# Editing an antibody against a phosphopantetheine-binding protein

The target, a bacterial phosphopantetheine-binding protein or one domain of it: PRTPVEEILTQVWEQVLGIERVGIHDNFFELGGDSLLSIQVIAKAHQAGVQLTPKQMFQHQTIADLATVADTTGAIQAEQGLVVGSLAVRGIEDCLF

The starting antibody Fv, with each chain numbered sequentially: VH: QVQLVQSGAEVKKPGSSVKVSCKASGGSISSSFVSWVRQAPGQGLEWMGWIMPDVRNTNYAQKFQGRVIITADESSNTAYMELNSLKSEDTAVYYCAKDDDDLYSPSDPYDFLVLAIWGQGTMVTVSS VL: DIVLTQTPLSLPVSLGDQASISCRSSQSLLFIDGIYLLHWYLQKPGQSPKLLIYKASDRASGVPDRFSGSGSGTDFTLKISRVEAEDLGVYFCSQGLDHMKPTFGAGTKLELK

Predicted complex (target, then binder):
Amino acid sequence: PRTPVEEILTQVWEQVLGIERVGIHDNFFELGGDSLLSIQVIAKAHQAGVQLTPKQMFQHQTIADLATVADTTGAIQAEQGLVVGSLAVRGIEDCLF
Amino acid sequence: QVQLVQSGAEVKKPGSSVKVSCKASGGSISSSFVSWVRQAPGQGLEWMGWIMPDVRNTNYAQKFQGRVIITADESSNTAYMELNSLKSEDTAVYYCAKDDDDLYSPSDPYDFLVLAIWGQGTMVTVSS
Amino acid sequence: DIVLTQTPLSLPVSLGDQASISCRSSQSLLFIDGIYLLHWYLQKPGQSPKLLIYKASDRASGVPDRFSGSGSGTDFTLKISRVEAEDLGVYFCSQGLDHMKPTFGAGTKLELK
Repeated sequence: PRTPVEEILTQVWEQVLGIERVGIHDNFFELGGDSLLSIQVIAKAHQAGVQLTPKQMFQHQTIADLATVADTTGAIQAEQGLVVGSLAVRGIEDCLF
Repeated sequence: QVQLVQSGAEVKKPGSSVKVSCKASGGSISSSFVSWVRQAPGQGLEWMGWIMPDVRNTNYAQKFQGRVIITADESSNTAYMELNSLKSEDTAVYYCAKDDDDLYSPSDPYDFLVLAIWGQGTMVTVSS
Repeated sequence: DIVLTQTPLSLPVSLGDQASISCRSSQSLLFIDGIYLLHWYLQKPGQSPKLLIYKASDRASGVPDRFSGSGSGTDFTLKISRVEAEDLGVYFCSQGLDHMKPTFGAGTKLELK
């Protein structure tokens, strides 16, 4: 993982797929993903501040590609754009890593 | 406006196959979920499956798994549904339907497989 | 599989009546953030189904405001404040949550007394 979004997506995919290590260039559906697991990825990613759609999951089947189109919220935006502003909230620090 | 136009009615014998086409105009099907839904005479709606053409990903209802093949030809902007091993209970009107990108918004970015645009239907009659 | 149960299956009305159609799901249709993946379609005689309401309460383009959708969790309702002749037909609820595999209720036929 090269970015906070890629790190979050890696953790989410590992949890949902039951795999200990997911590479950012691995294909979700080749790893055993399906439409059910896609819905679980979307829900878990949202809880971590990464907004995904079902179309995005099918159009962008690697973490590296999906991370380029995912919308972000709050703490992730602050992490990616440190010069914009900051949030001093304990829960945000837990989400970033 | 996107329109879906389907191929004409068909009469088939049990054991044969049918392939129904669904041609879109006014917009591309490439990044859409194109679904097939059937309706037996006097009955309700029964979803059969969908395809997302640009990635060639399909999803089929369990009832039709193994008998239905949904494909698309992006160059002709046409989706197809083929149903094999036809039985008399397969007599129905077959619809294609797709989502509408205009329902998708940044404040509500989730695609929910809403069947916003429907073809006119294709009657398939299976009789001996 | 998520089962959608519509009641009533037949709803006889006079023009101008208020009508109410129920759709009950075997499981919650909550996706996230208060979004419910429950949709309503109307099929007029001899026509293809037509989207009426999506995400429980959002009216599709061109749908008159006499149609309203409501509900949450497993219980959803479509209401017509004043039935007109063009509203007659079969109403189907549908869900898209379960494995992104739409299913439909059995339908409610809105017909004249």

The site is mostly helical. The light chain starts out over target S35, L36, I39, I42 and H46, and the heavy chain mainly around target T53, P54, K55, F58 and Q59. None of these antibodies was made or tested, so every structure and outcome is computed. Each design edits the reference, the best design so far.

## Design 1

Heavy-chain F33 lies against target P54, K55 and F58, M52 against K55, F58 and Q59, and N57 against F58. What does F33W + M52L + N57K do?

Predicted affinity increases, and all three edits enter the reference. The new residues keep those contacts except Q59. Heavy-chain D111 gains hydrogen bonds to target T53 and the K55 backbone, while D101 loses its salt bridge to K55. The patch may fit better, but no single edit can be credited.

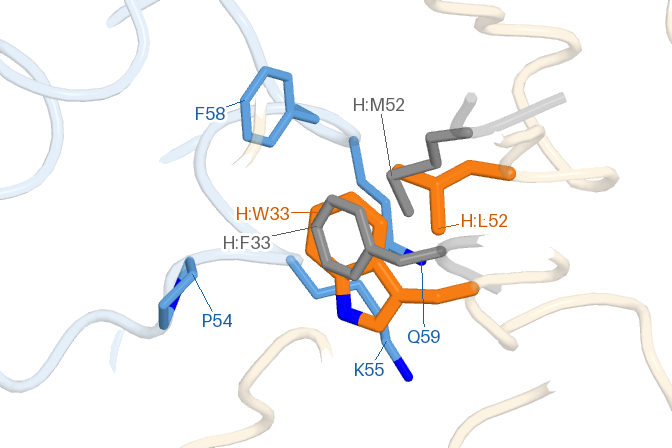
Heavy-chain F33W + M52L near target P54, K55, F58 and Q59, with old side chains gray, new ones orange and target residues blue. Each close-up shows one of several predicted models, with close polar atoms joined by dashes; the text follows the consensus of the predictions, so the two can differ.

## Design 2

Heavy-chain W33 covers target P54, K55 and F58, D54 hydrogen-bonds to Q59, and F112 touches P54. How does W33D + D54Q + F112M fare?

It comes out far behind in the prediction, with no reliable placement on the target. Trading a large ring for a small charge beside nonpolar residues is one plausible cause.

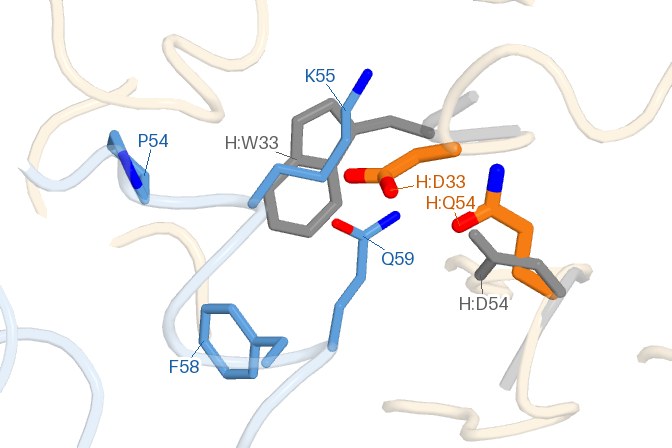
Heavy-chain W33D + D54Q laid onto the earlier pose, near target P54, K55, F58 and Q59.

## Design 3

Heavy-chain W50 rests on target F58. What happens with W50H?

The antibody is predicted to bind worse. Histidine makes no lasting contact, and heavy-chain W33 and L52 lose some packing too. The larger ring probably supports this whole cluster.

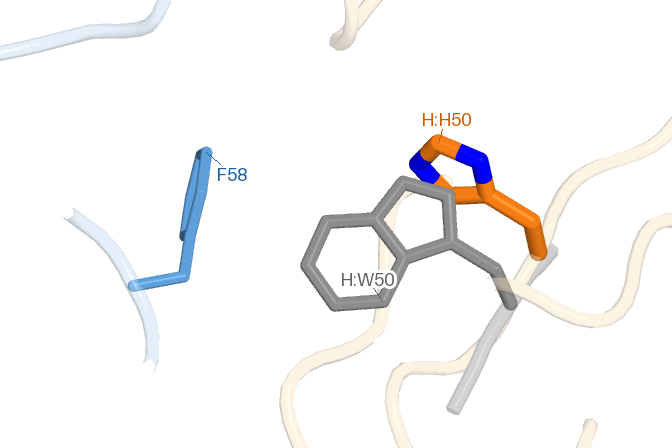
Heavy-chain W50H near target F58.

## Design 4

Light-chain M100 sits against target F29, D34, S35 and F58. What about M100Q?

This is expected to be a much stronger binder and becomes the reference. Glutamine keeps all four contacts and adds a hydrogen bond to the target's S35 backbone. Light-chain I32 moves from target H46 onto I39 and I42. Similar in length to methionine, glutamine apparently fills the same space while satisfying a polar group.

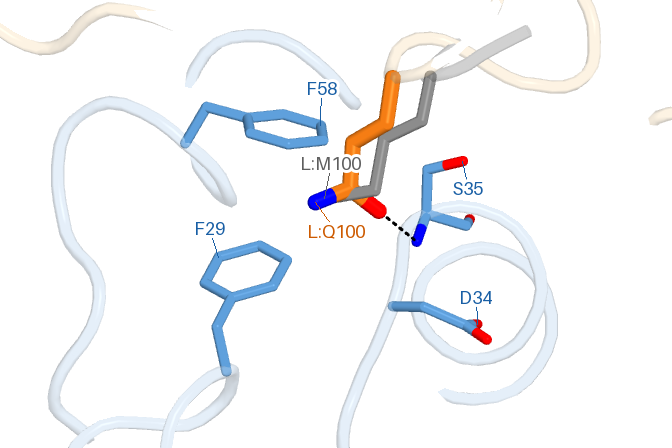
Light-chain M100Q among target F29, D34, S35 and F58.

## Design 5

Heavy-chain S32 grazes target K55, while Y110 lies on I42 and hydrogen-bonds to H46. Where does S32F + Y110N lead?

Predicted affinity decreases sharply. F32 still only grazes K55, N110 merely brushes target T53, and light-chain I32 leaves I39 and I42. Asparagine is probably too short to replace tyrosine, though S32F may contribute.

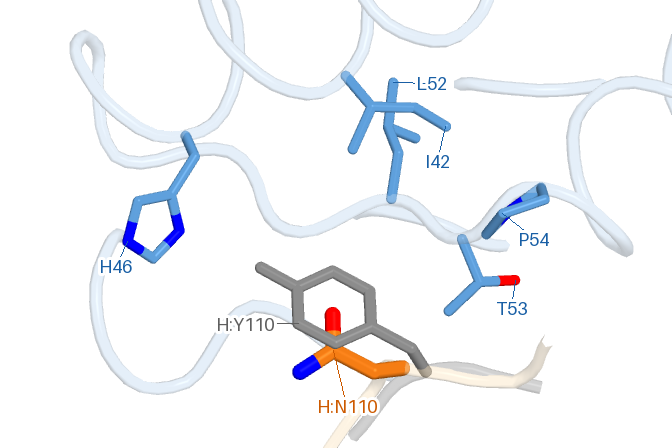
Heavy-chain Y110N near target I42, H46, L52, T53 and P54.

## Design 6

Heavy-chain D111 nestles against target T53 and K55, hydrogen-bonding to T53 and the K55 backbone. What follows from D111I?

The design is predicted to bind much worse. Isoleucine holds no stable contact, and the pose shifts. A hydrocarbon side chain cannot accept hydrogen bonds, which suggests that aspartate's bonds help position the antibody.

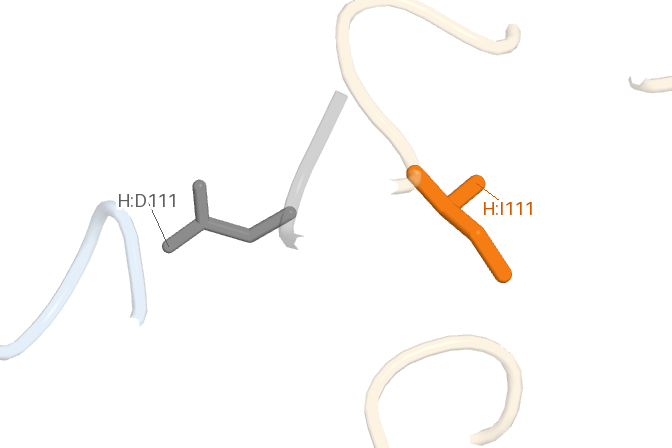
Heavy-chain D111I, with the old binder laid onto the new pose and no target residue close enough to draw.

## Design 7

Light-chain I32 touches target I39, I42 and A43, and Q100 bonds to the S35 backbone beside F29, D34 and F58. How does I32A + Q100F compare?

It falls far behind in the prediction. In a shifted pose, A32 meets target H46, while F100 touches S35, S38, I39, P54 and F58 without the hydrogen bond. Lost nonpolar packing and the lost bond could both matter.

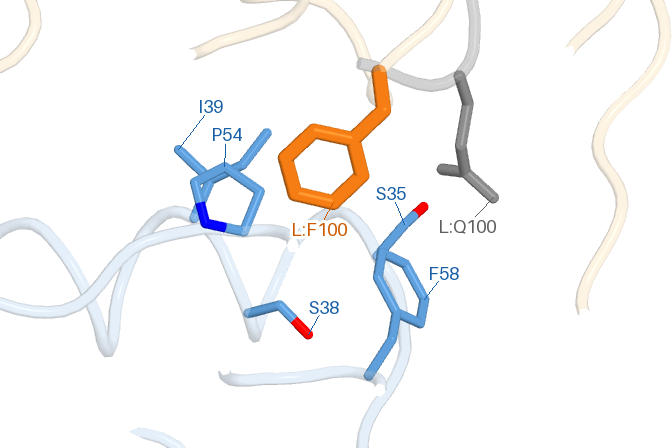
Light-chain Q100F near target S35, S38, I39, P54 and F58, with the old binder laid onto the new pose.

## Design 8

Heavy-chain V55 touches target Q59. Light-chain F31 lies on target I39 and P54, and light-chain D98 bonds to S35 and touches L36. What comes of heavy-chain V55P + light-chain F31L + D98E?

A much weaker binder is expected. P55 still meets Q59, but L31 keeps only I39, and E98 hardly reaches its partners. Even conservative changes in size may spoil the fit, although proline could also distort its loop.

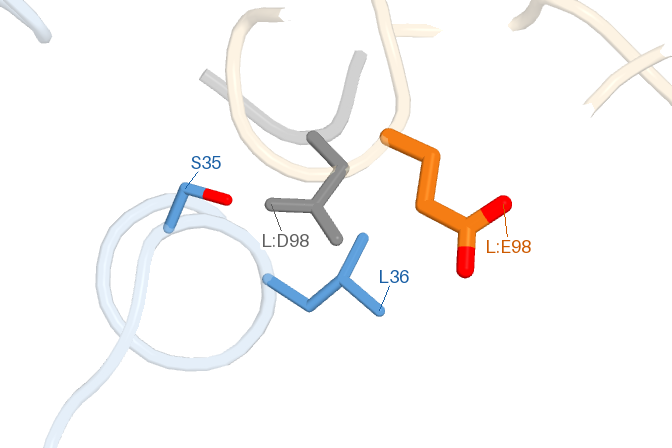
Light-chain D98E near target S35 and L36.

## Design 9

Heavy-chain D111 bonds to target T53 and K55, and light-chain Q100 to S35. What if they change together, as D111G + Q100Y?

Predicted affinity decreases greatly. Glycine has no persistent contact, while tyrosine bonds to target S38 and touches S35, I39, P54 and F58. That new bond apparently cannot replace those lost.

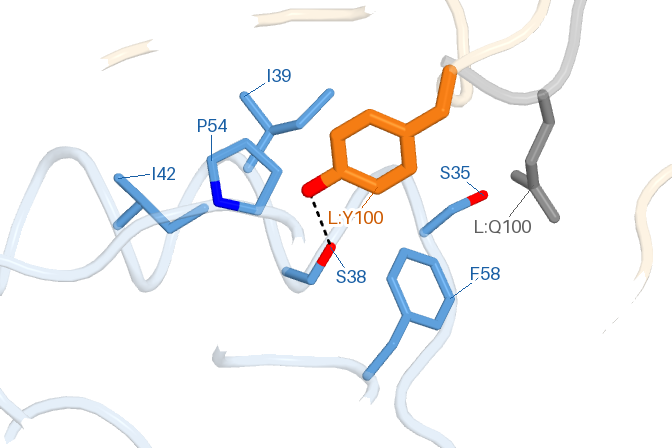
Light-chain Q100Y near target S35, S38, I39, I42, P54 and F58, with the old binder laid onto the new pose.

## Design 10

Heavy-chain D54 hydrogen-bonds to target Q59. Does D54S make a difference?

Predicted affinity is about the same, and the reference stays. Serine scarcely touches Q59, so this bond seems to contribute little.

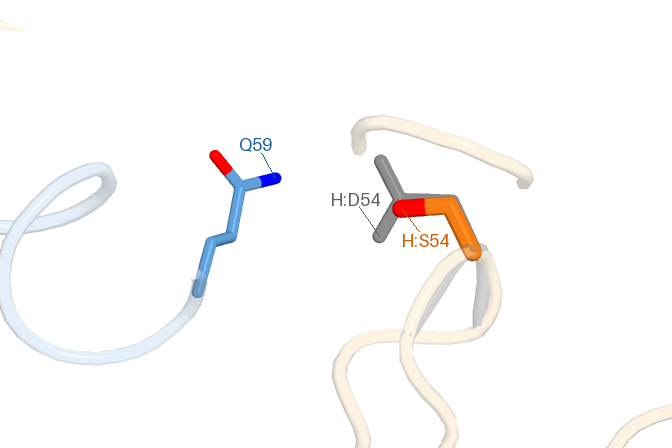
Heavy-chain D54S near target Q59, with the old binder laid onto the new pose.

## Design 11

Light-chain D98, H99 and Q100 all hydrogen-bond to target S35, with H99 also touching P54 and F58. How does D98Y + H99Y + Q100R do?

It is predicted to bind far worse. The pose shifts: Y98 lands on target P54 and F58, Y99 on S35, L36 and I39, and R100 finds no steady partner. The added bulk probably disrupts the network around S35.

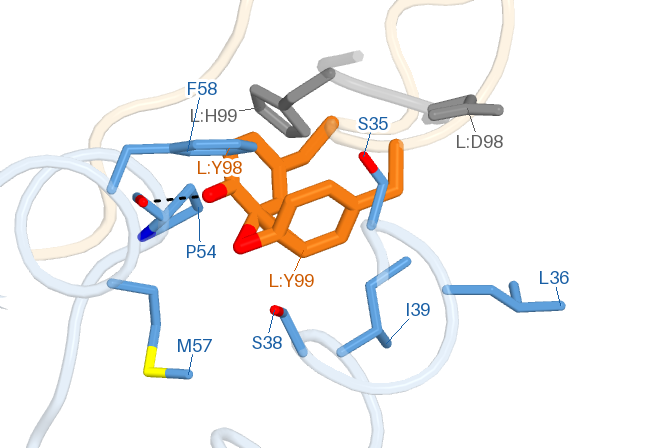
Light-chain D98Y + H99Y near target S35, L36, S38, I39, P54, M57 and F58.

## Design 12

The backbone of heavy-chain S31 bonds to target K55, and heavy-chain D54 bonds to Q59. What does S31N + D54N bring?

It comes out ahead in the prediction, and both edits join the reference. Both bonds persist, and N31 adds another to target Q59. Asparagine's longer reach at 31 may explain the gain, but neither edit is tried alone.

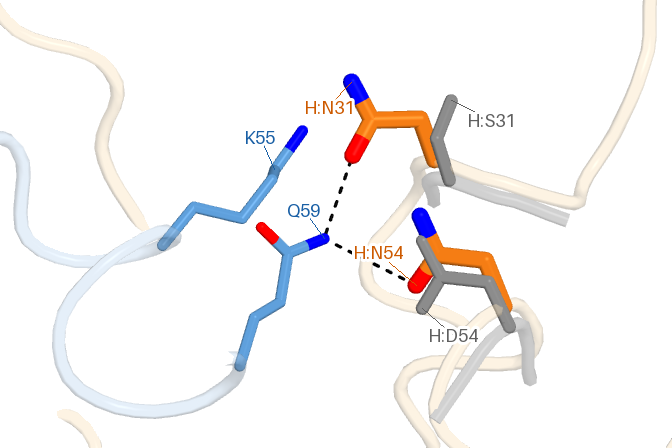
Heavy-chain S31N + D54N near target K55 and Q59.

## Design 13

Heavy-chain V55 touches target Q59, and light-chain Q100 bonds to the S35 backbone beside D34 and F58. What is the effect of V55I + Q100F?

This is expected to be a far weaker binder. I55 adds contact with target F58, and F100 adds F29 and bonds to S35 through its own backbone. However, glutamine's side-chain bond disappears, as does the bond from heavy-chain N54 to target Q59. Extra packing seems not to compensate, though the contacts do not fully explain so large a drop.

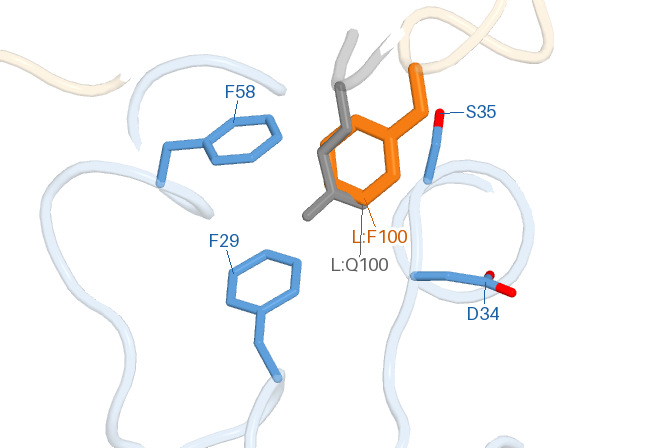
Light-chain Q100F among target F29, D34, S35 and F58.

## Design 14

Heavy-chain D99 forms a salt bridge with target K55. What happens with D99Y?

Predicted affinity decreases steeply, and no trustworthy pose emerges. Bulky, neutral tyrosine probably leaves the lysine's charge unpaired and may crowd it.

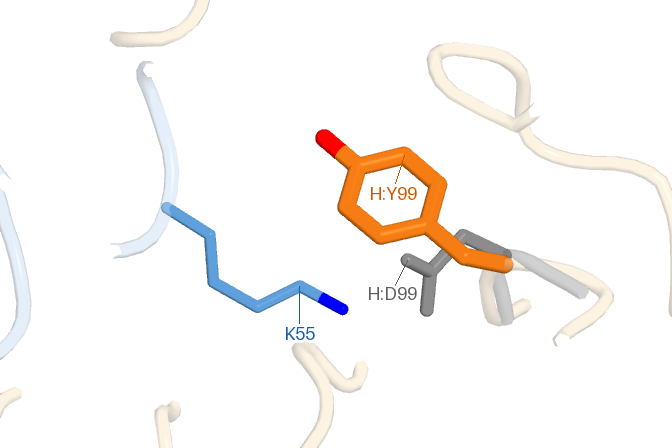
Heavy-chain D99Y laid onto the earlier pose, near target K55.

## Design 15

Heavy-chain Y110 lies on target I42, and D111 bonds to T53 and K55. How does Y110H + D111S turn out?

It comes out behind in the prediction. H110 only skims target H46, L52 and T53. S111 still touches K55, with a bond between their backbones, but loses T53. Both smaller side chains probably give up useful contact.

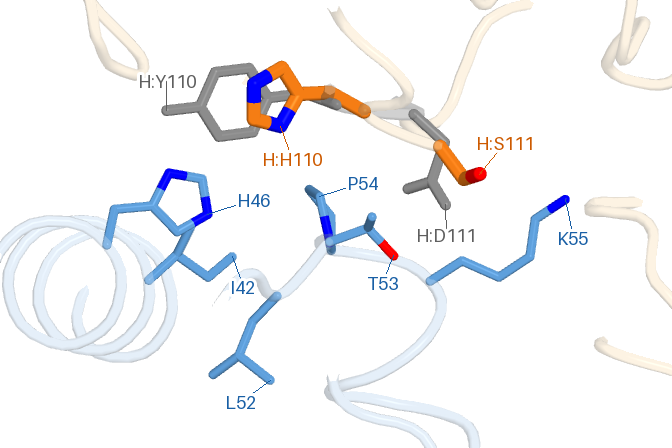
Heavy-chain Y110H + D111S near target I42, H46, L52, T53, P54 and K55.

## What this target wants

The best is design 12, which has a confidently modelled interface and is predicted to bind far better than the start. It carries heavy-chain S31N + F33W + M52L + D54N + N57K and light-chain M100Q.

Its sequence: VH: QVQLVQSGAEVKKPGSSVKVSCKASGGSISNSWVSWVRQAPGQGLEWMGWILPNVRKTNYAQKFQGRVIITADESSNTAYMELNSLKSEDTAVYYCAKDDDDLYSPSDPYDFLVLAIWGQGTMVTVSS VL: DIVLTQTPLSLPVSLGDQASISCRSSQSLLFIDGIYLLHWYLQKPGQSPKLLIYKASDRASGVPDRFSGSGSGTDFTLKISRVEAEDLGVYFCSQGLDHQKPTFGAGTKLELK

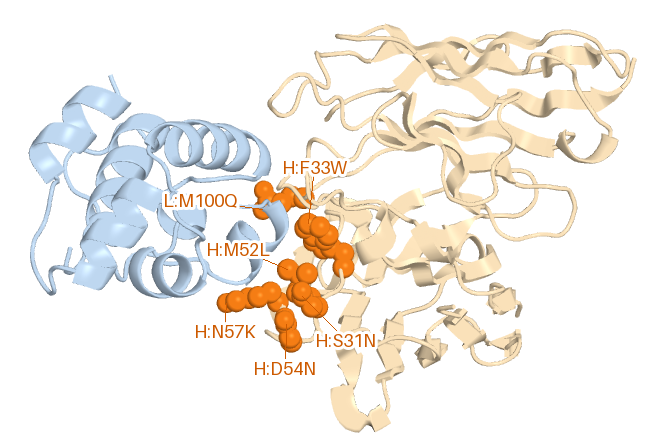
The final complex, target pale blue and binder pale orange, with side chains that differ from the start as orange spheres.

The predictions favor aspartates at heavy-chain 99, pairing with the charge of target K55, and 111, bonding to T53 and the K55 backbone. They favor a large ring at heavy-chain 50 against target F58, and glutamine at light-chain 100 bonding to the S35 backbone.

Grouped edits give less certain support for tryptophan at heavy-chain 33 over target P54 and K55, asparagine at heavy-chain 31 beside Q59, and aspartate at light-chain 98 beside S35. The same goes for heavy-chain Y110 and light-chain F31 and I32, which cover the nonpolar patch at target I39 and I42. Heavy-chain 54 tolerates several small polar residues.

The predictions argue against removing the aspartates at heavy-chain 99 and 111 or shrinking the rings at the interface. Every design with an aromatic residue or arginine at light-chain 100 is also predicted to bind much worse, though always alongside other edits.